# An antibody Fv against a DUF3842 family protein

The target is a DUF3842 family protein from Holdemania.

Target sequence: MKKDAPLVVVIDGQGGMIGRKLCDQLLEGKPDLSLLALGTNSAATSAMLKGKAKQGATGENPVLVAARRAAVIAGPASIVVADSMLGEITPKMASAIGQSEAEKVLIPLNRCGILIAGVQDCPVDELIEKAAAMILKLIA

Starting Fv, numbered sequentially along each chain: VH: QVQLVESGAEVKKPGSSVKVSCKASGGLSRFSVYSWVRQAPGRGLEWMGRFLPSRGTANYAQNFPGRVTITADKSTSTVYMELRSLTSDDTAVYYCARSIQPDELTVWGQGTMVTVSS VL: AIRMTQSPSTLSASVGDRVTITCRASQTIDIFLAWYQQKPGKAPKLLIYDATTLQSGVPSRFSGSGSGTEFTLTISSLQPDDFATYYCQQFDSDRRFTFGQGTRLEIK

Computed backbone of the complex, before any changes:
Amino acid sequence: MKKDAPLVVVIDGQGGMIGRKLCDQLLEGKPDLSLLALGTNSAATSAMLKGKAKQGATGENPVLVAARRAAVIAGPASIVVADSMLGEITPKMASAIGQSEAEKVLIPLNRCGILIAGVQDCPVDELIEKAAAMILKLIA
Amino acid sequence: QVQLVESGAEVKKPGSSVKVSCKASGGLSRFSVYSWVRQAPGRGLEWMGRFLPSRGTANYAQNFPGRVTITADKSTSTVYMELRSLTSDDTAVYYCARSIQPDELTVWGQGTMVTVSS
Amino acid sequence: AIRMTQSPSTLSASVGDRVTITCRASQTIDIFLAWYQQKPGKAPKLLIYDATTLQSGVPSRFSGSGSGTEFTLTISSLQPDDFATYYCQQFDSDRRFTFGQGTRLEIK
Repeated sequence: MKKDAPLVVVIDGQGGMIGRKLCDQLLEGKPDLSLLALGTNSAATSAMLKGKAKQGATGENPVLVAARRAAVIAGPASIVVADSMLGEITPKMASAIGQSEAEKVLIPLNRCGILIAGVQDCPVDELIEKAAAMILKLIA
Repeated sequence: QVQLVESGAEVKKPGSSVKVSCKASGGLSRFSVYSWVRQAPGRGLEWMGRFLPSRGTANYAQNFPGRVTITADKSTSTVYMELRSLTSDDTAVYYCARSIQPDELTVWGQGTMVTVSS
Repeated sequence: AIRMTQSPSTLSASVGDRVTITCRASQTIDIFLAWYQQKPGKAPKLLIYDATTLQSGVPSRFSGSGSGTEFTLTISSLQPDDFATYYCQQFDSDRRFTFGQGTRLEIK
């Protein structure tokens, strides 16, 4: 990763499929992007690293560390909600993400007790595409 | 490459204030953070505070309580540091510095000498 | 605020020597440790970030190690260009920087 470039951090849990697709689209749009893939569990991390993402880590502390330096934090909206993803998002993780100076680009999924008003009825793949486009525009 | 150009040397009397400017040659980048660091003659580096253009906010070192204000003017691509209630202990070179990832300072200005004498 | 203590304050060495400078944090700073080189009349220059990663363009004779509270900068074989003052720097969770007091590396 280059220290002179903004760091994009993608956080996902459970099976890691949202994070995987987001990482792949970001790196397809900008192959030299400084990207870090963080899973709340090892399966999510592995899923993201099987795609185009080249660096990843699992667990609470990597999220706490990365949130202090990220320019953009992206993932399902549940990453900012304490105890979401069946507890995989700890209160410390949610707080670190929310308190980060990074821009938060969140994929609005109505699940895990999270309802987001005004969200269009879109397929999840379309929401991921919109998030990737937003991030690429922010870091352009 | 971004270059940081600071204002010229200043001589000040005790009790007055000084405002040093730092112009960024590519504008104030959305993802950049601008710090002020000073160095008294023969002494070490002392971080004073930082400004985040994306949020328009600053945070400061604890050893300058109420004496430092860091501001910016986006239209002129300039960051300012104002130090009030000057004493001879404030005689130093004042550097501006920029980071993109906020945990280190990758680009530095040339430094501004501020001398405080009676 | 986190205090950063360097040792030694001054170090005399000859060209070709291996030197080590130590930096200690008053509480854990994980890997958030940078090293800077400063020559007289010049602004500091970043050498190492994330405790161990060399900045682009820095010679491989420079290396960093450590995590948590204790960190070292090593120059494996001193060159004439390496005589300077070295500073460690941390960045904490409150987004504040602290520098060590510096280590002046002089020609013996």

Every structure and binding effect described here comes from prediction, not from measurement.

## The heavy-chain loops

Is binding enhanced by mutating heavy-chain arginine 55 to phenylalanine? No, it is predicted to be greatly diminished. In the starting design, our template, this CDR-H2 arginine hydrogen-bonds to the backbone of the target's Ser100, Glu101 and Ala102, and packs against Glu101. A phenyl ring cannot donate those bonds, which may be why the candidate finds no reliable pose.

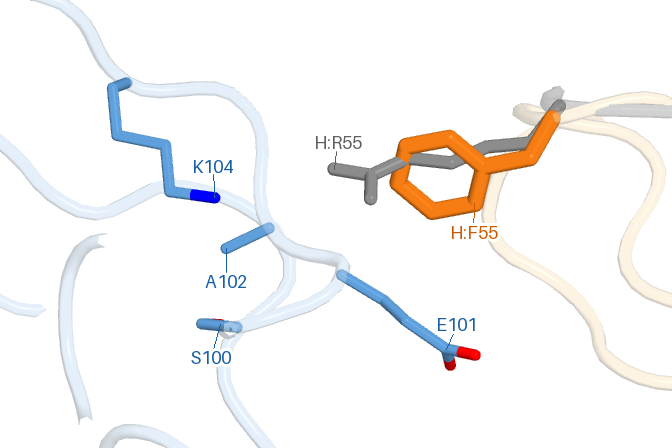
Heavy-chain arginine 55 to phenylalanine, overlaid on the template's pose near Ser100, Glu101, Ala102 and Lys104, with the old side chain gray, the new one orange and target residues blue. Only one of the repeated predictions is pictured each time, with dashes for its possible hydrogen bonds; some don't hold up in repeat predictions, and the text doesn't count them.

How would heavy-chain isoleucine 100 to threonine change engagement with the target? It weakens predicted engagement. Ile100, in CDR-H3, rests against the target's Asp4, Ala5 and Pro6. The candidate's placement is uncertain, but smaller, more polar threonine probably covers this stretch less well.

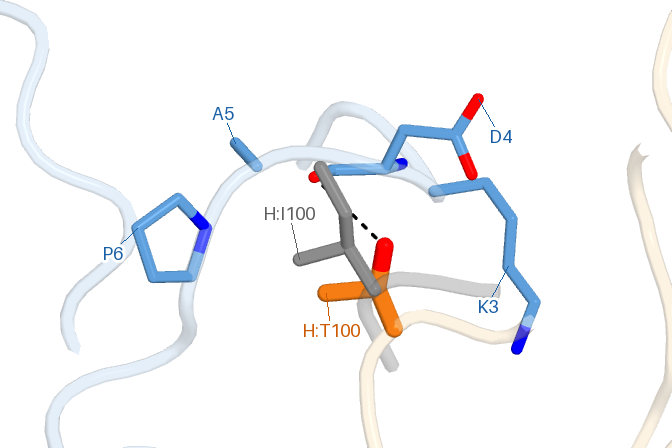
Heavy-chain isoleucine 100 to threonine, beside target residues Lys3 to Pro6.

Does pairing heavy-chain arginine 30 to tryptophan with glutamine 101 to threonine weaken or strengthen binding? It weakens modelled binding. Arg30, in CDR-H1, forms a salt bridge with the target's Glu103, while heavy-chain Gln101 hydrogen-bonds to the target's Lys3 and the backbone of Lys2 and Ala5. Tryptophan lacks the charge and threonine the reach, so either could be responsible.

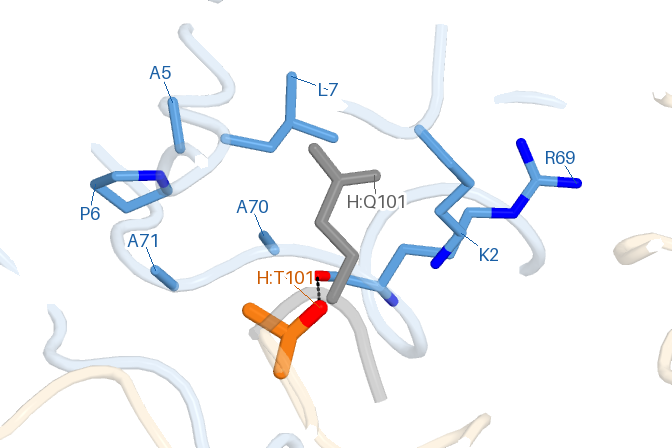
Heavy-chain glutamine 101 to threonine, with target residues including Lys2, Ala5 and Leu7.

Is binding enhanced by heavy-chain phenylalanine 31 to alanine together with arginine 55 to glycine? No, the prediction falls sharply. Phe31 lies on a largely hydrophobic target patch of Pro6, Ala71, Val72, Glu103, Leu138 and Ile139. The candidate gives up both this ring and the arginine's backbone-binding side chain, and cannot be docked convincingly.

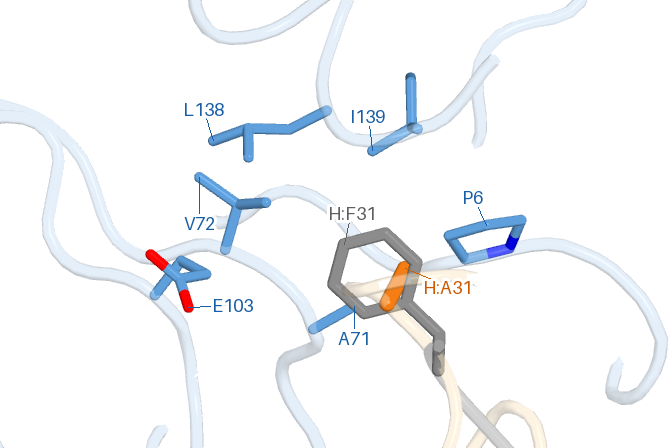
Heavy-chain phenylalanine 31 to alanine, facing the target's Pro6, Val72, Leu138 and Ile139.

How would heavy-chain arginine 50 to glycine change engagement? The model has it much weaker. Arg50, in CDR-H2, makes a salt bridge with the target's Glu101. Glycine offers that carboxylate nothing, and since this is the only mutation, we can infer that the arginine matters.

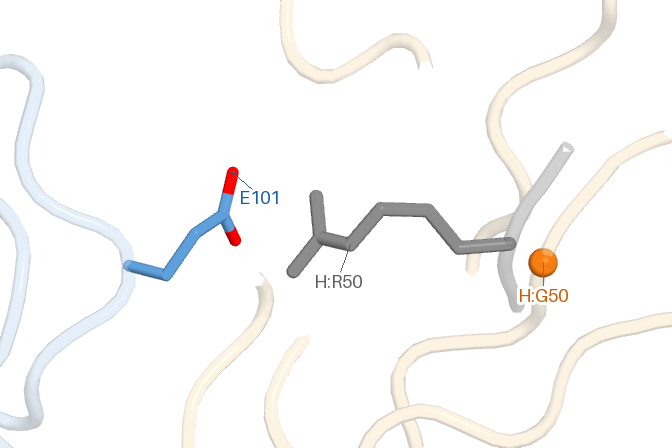
Heavy-chain arginine 50 to glycine, opposite the target's Glu101.

## Across the heavy and light chains

Does heavy-chain leucine 52 to phenylalanine, with light-chain aspartate 50 to asparagine, weaken or strengthen binding? Predicted binding weakens greatly. Leu52 packs against the target's Glu101, and Asp50, in CDR-L2, pairs with the target's Lys3 and Arg69. The ring may crowd the site, or the neutral amide may hold those positive charges poorly; this candidate cannot tell us which.

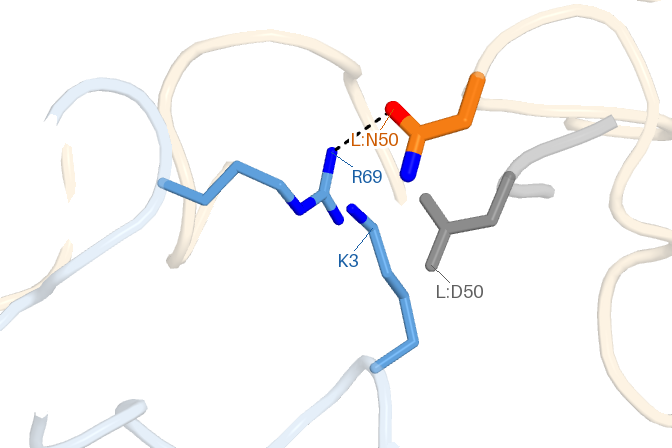
Light-chain aspartate 50 to asparagine, near the target's Lys3 and Arg69.

Is binding enhanced by heavy-chain phenylalanine 31 to valine plus arginine 50 to tryptophan? No, expected binding drops steeply. Valine is hydrophobic but offers the target's Pro6 patch less surface, and tryptophan cannot form a salt bridge with the target's Glu101. No dependable pose emerges to separate the effects.

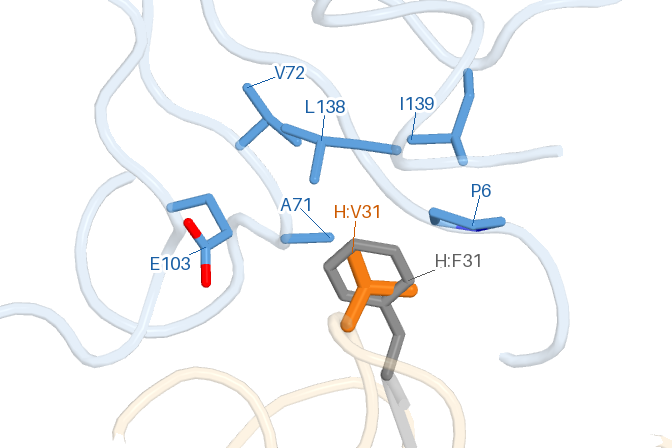
Heavy-chain phenylalanine 31 to valine, by the target's Pro6, Ala71, Leu138 and Ile139.

How would heavy-chain arginine 50 to proline and light-chain serine 93 to asparagine change engagement? They leave it far weaker in the prediction. Ser93, in CDR-L3, only grazes the target's Arg68. Losing Arg50 is the likelier cause, since glycine there was very costly alone, but the asparagine's own effect is unknown.

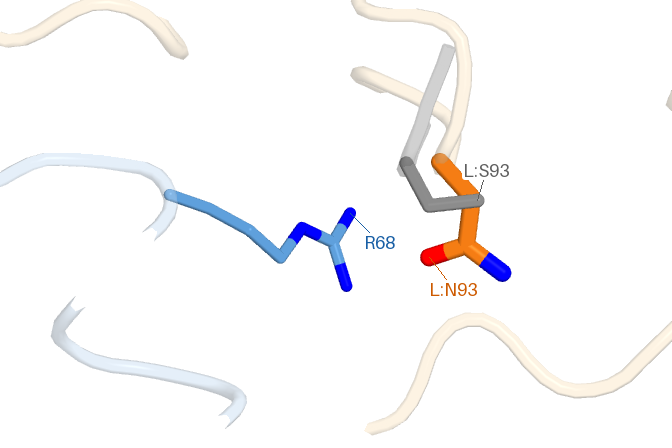
Light-chain serine 93 to asparagine, overlaid on the template's pose beside the target's Arg68.

Does heavy-chain arginine 55 to asparagine weaken or strengthen binding? It weakens computed binding severely. Asparagine can donate hydrogen bonds, but it is short and neutral, and the candidate's position becomes uncertain. The target's Ser100–Ala102 backbone seems to need arginine's reach, its charge or both.

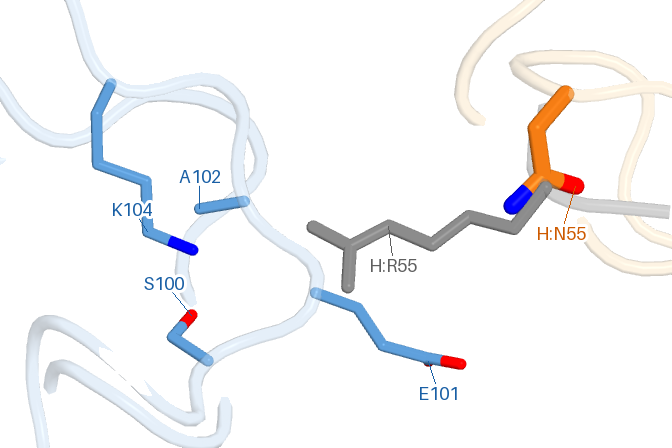
Heavy-chain arginine 55 to asparagine, overlaid on the template's pose near target residues Ser100 to Ala102 and Lys104.

Is binding enhanced by heavy-chain aspartate 103 to leucine with light-chain phenylalanine 32 to valine? No, it is predicted to diminish. Asp103 forms salt bridges with the target's Lys3 and Arg69, and Phe32, in CDR-L1, leans on the target's helix at Val65 and Arg68. Lost charge and reduced packing are both plausible causes.

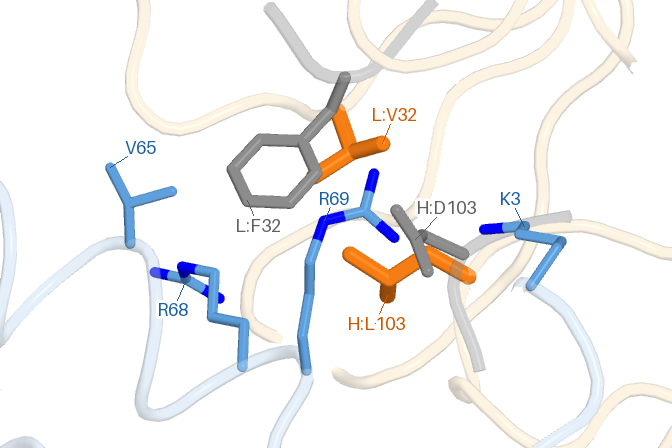
Heavy-chain aspartate 103 to leucine and light-chain phenylalanine 32 to valine, with the target's Lys3, Val65, Arg68 and Arg69.

## The target's Pro6 patch and Glu101 loop

How would heavy-chain phenylalanine 31 to tyrosine change engagement? It strengthens predicted engagement, and this candidate becomes the template. Tyrosine keeps the ring and adds a hydroxyl. Yet it packs only on the target's Pro6 and Ile139, where phenylalanine spanned the whole patch, so the contacts do not explain the gain.

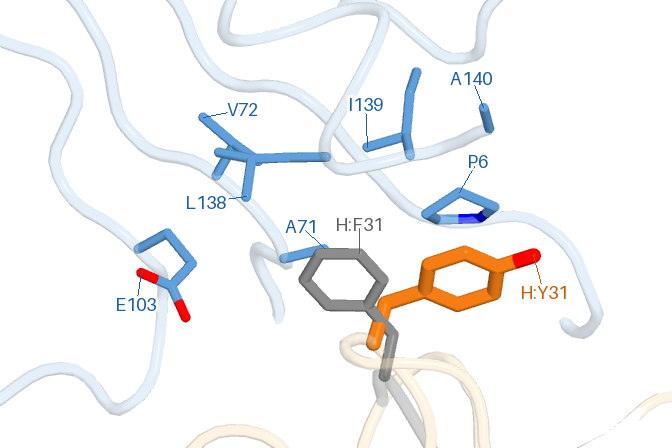
Heavy-chain phenylalanine 31 to tyrosine, with target residues including Pro6, Glu103 and Ile139.

Does heavy-chain arginine 55 to aspartate, with light-chain tyrosine 49 to leucine, weaken or strengthen binding? Modelled binding is far weaker, so the Tyr31 template stays. Aspartate would bring a negative charge near the target's Glu101 and, like every replacement tried here, lacks arginine's long hydrogen-bond donor. Framework Tyr49 packs on the target's Lys3, so its loss may contribute too.

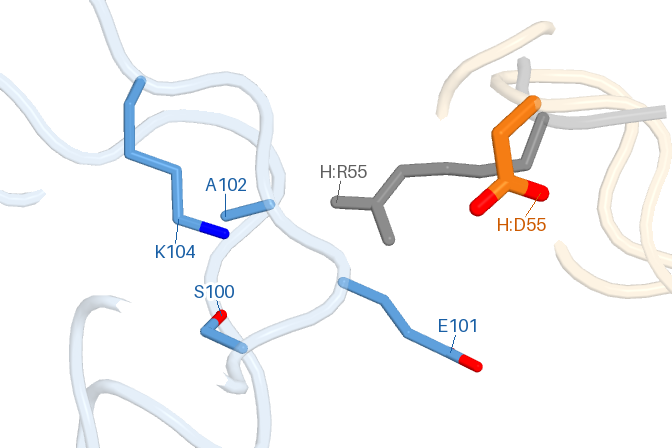
Heavy-chain arginine 55 to aspartate, overlaid on the template's pose near the target's Ser100, Glu101, Ala102 and Lys104.

Is binding enhanced by heavy-chain glutamate 104 to aspartate with light-chain arginine 95 to tyrosine? Yes, predicted binding is enhanced, and both mutations join the template. Asp104 keeps the salt bridge to the target's Lys3, though not the packing. Tyr95 gives up arginine's salt bridge to the target's Glu101 and its bond to the Gln99 backbone; instead it packs on Arg68 and Glu101 and hydrogen-bonds to the Glu101 backbone.

Elsewhere, heavy-chain Tyr31 gains packing on the target's Ala71 and light-chain Phe91 on Arg68, and light-chain Asp30 bonds to the target's Asn61. Heavy-chain Gln101 and light-chain Asp50 lose polar contacts with the target's Lys3. The new ring may fit better, but neither mutation is tested alone.

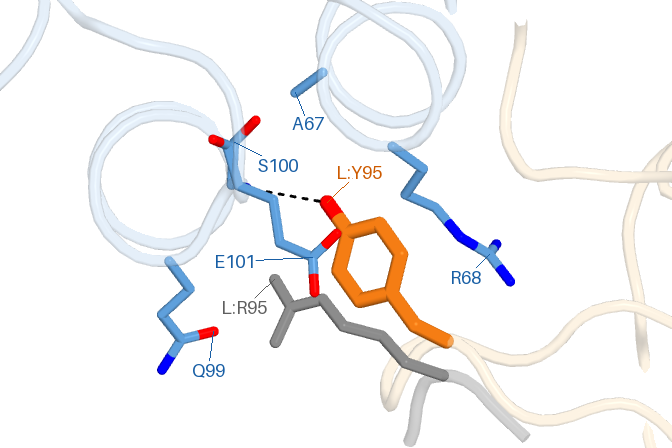
Light-chain arginine 95 to tyrosine, among target residues including Arg68, Gln99 and Glu101.

## The edges of CDR-H2 and CDR-H3

How would heavy-chain proline 53 to leucine and threonine 106 to leucine change engagement? They strengthen it in the model, and both are kept. Neither original residue touches the target steadily, nor does Leu53, but Leu106 packs against the target's Lys3 and Asp4. Heavy-chain Arg30 also gains packing on the target's Leu138, and Tyr31 on Glu103 and Leu138. Leu106 may help directly, though an indirect effect of removing the proline remains possible.

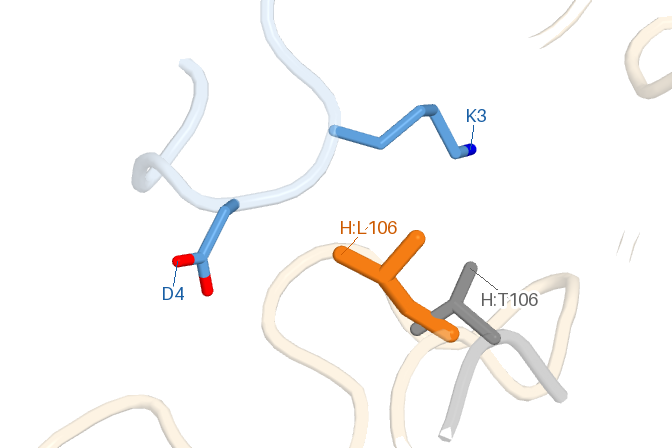
Heavy-chain threonine 106 to leucine, beside the target's Lys3 and Asp4.

## What this target wants

That last candidate is the best overall, with a confidently modelled interface and far better predicted binding than the start. It carries heavy-chain Tyr31, Leu53, Asp104 and Leu106, and light-chain Tyr95.

Final Fv: VH: QVQLVESGAEVKKPGSSVKVSCKASGGLSRYSVYSWVRQAPGRGLEWMGRFLLSRGTANYAQNFPGRVTITADKSTSTVYMELRSLTSDDTAVYYCARSIQPDDLLVWGQGTMVTVSS VL: AIRMTQSPSTLSASVGDRVTITCRASQTIDIFLAWYQQKPGKAPKLLIYDATTLQSGVPSRFSGSGSGTEFTLTISSLQPDDFATYYCQQFDSDYRFTFGQGTRLEIK

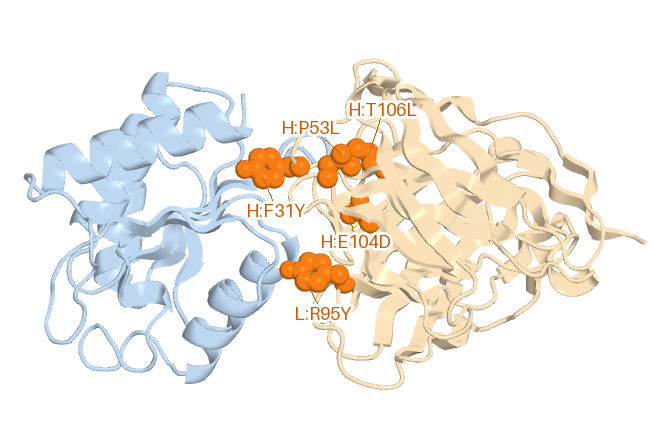
The final complex, with the target pale blue, the binder pale orange and the mutated side chains as orange spheres.

The predictions most clearly favor heavy-chain arginines at 50 and 55, for the charge and backbone of the target's Glu101 loop. On the Pro6 patch they favor tyrosine at heavy-chain 31, which in the final model also hydrogen-bonds to the target's Glu103. Along the target's N-terminus, they favor hydrophobic heavy-chain Ile100.

Combined mutations give more tentative support to heavy-chain Arg30, Gln101 and Leu106, to acids facing the target's Lys3 or Arg69 (heavy-chain 103 and 104, light-chain 50), and to light-chain aromatics at 32 and 95 against the target's Arg68.

The predictions argue against replacing either CDR-H2 arginine or putting small, polar threonine at heavy-chain 100 and, less firmly, against shrinking the interface rings or neutralizing those acids.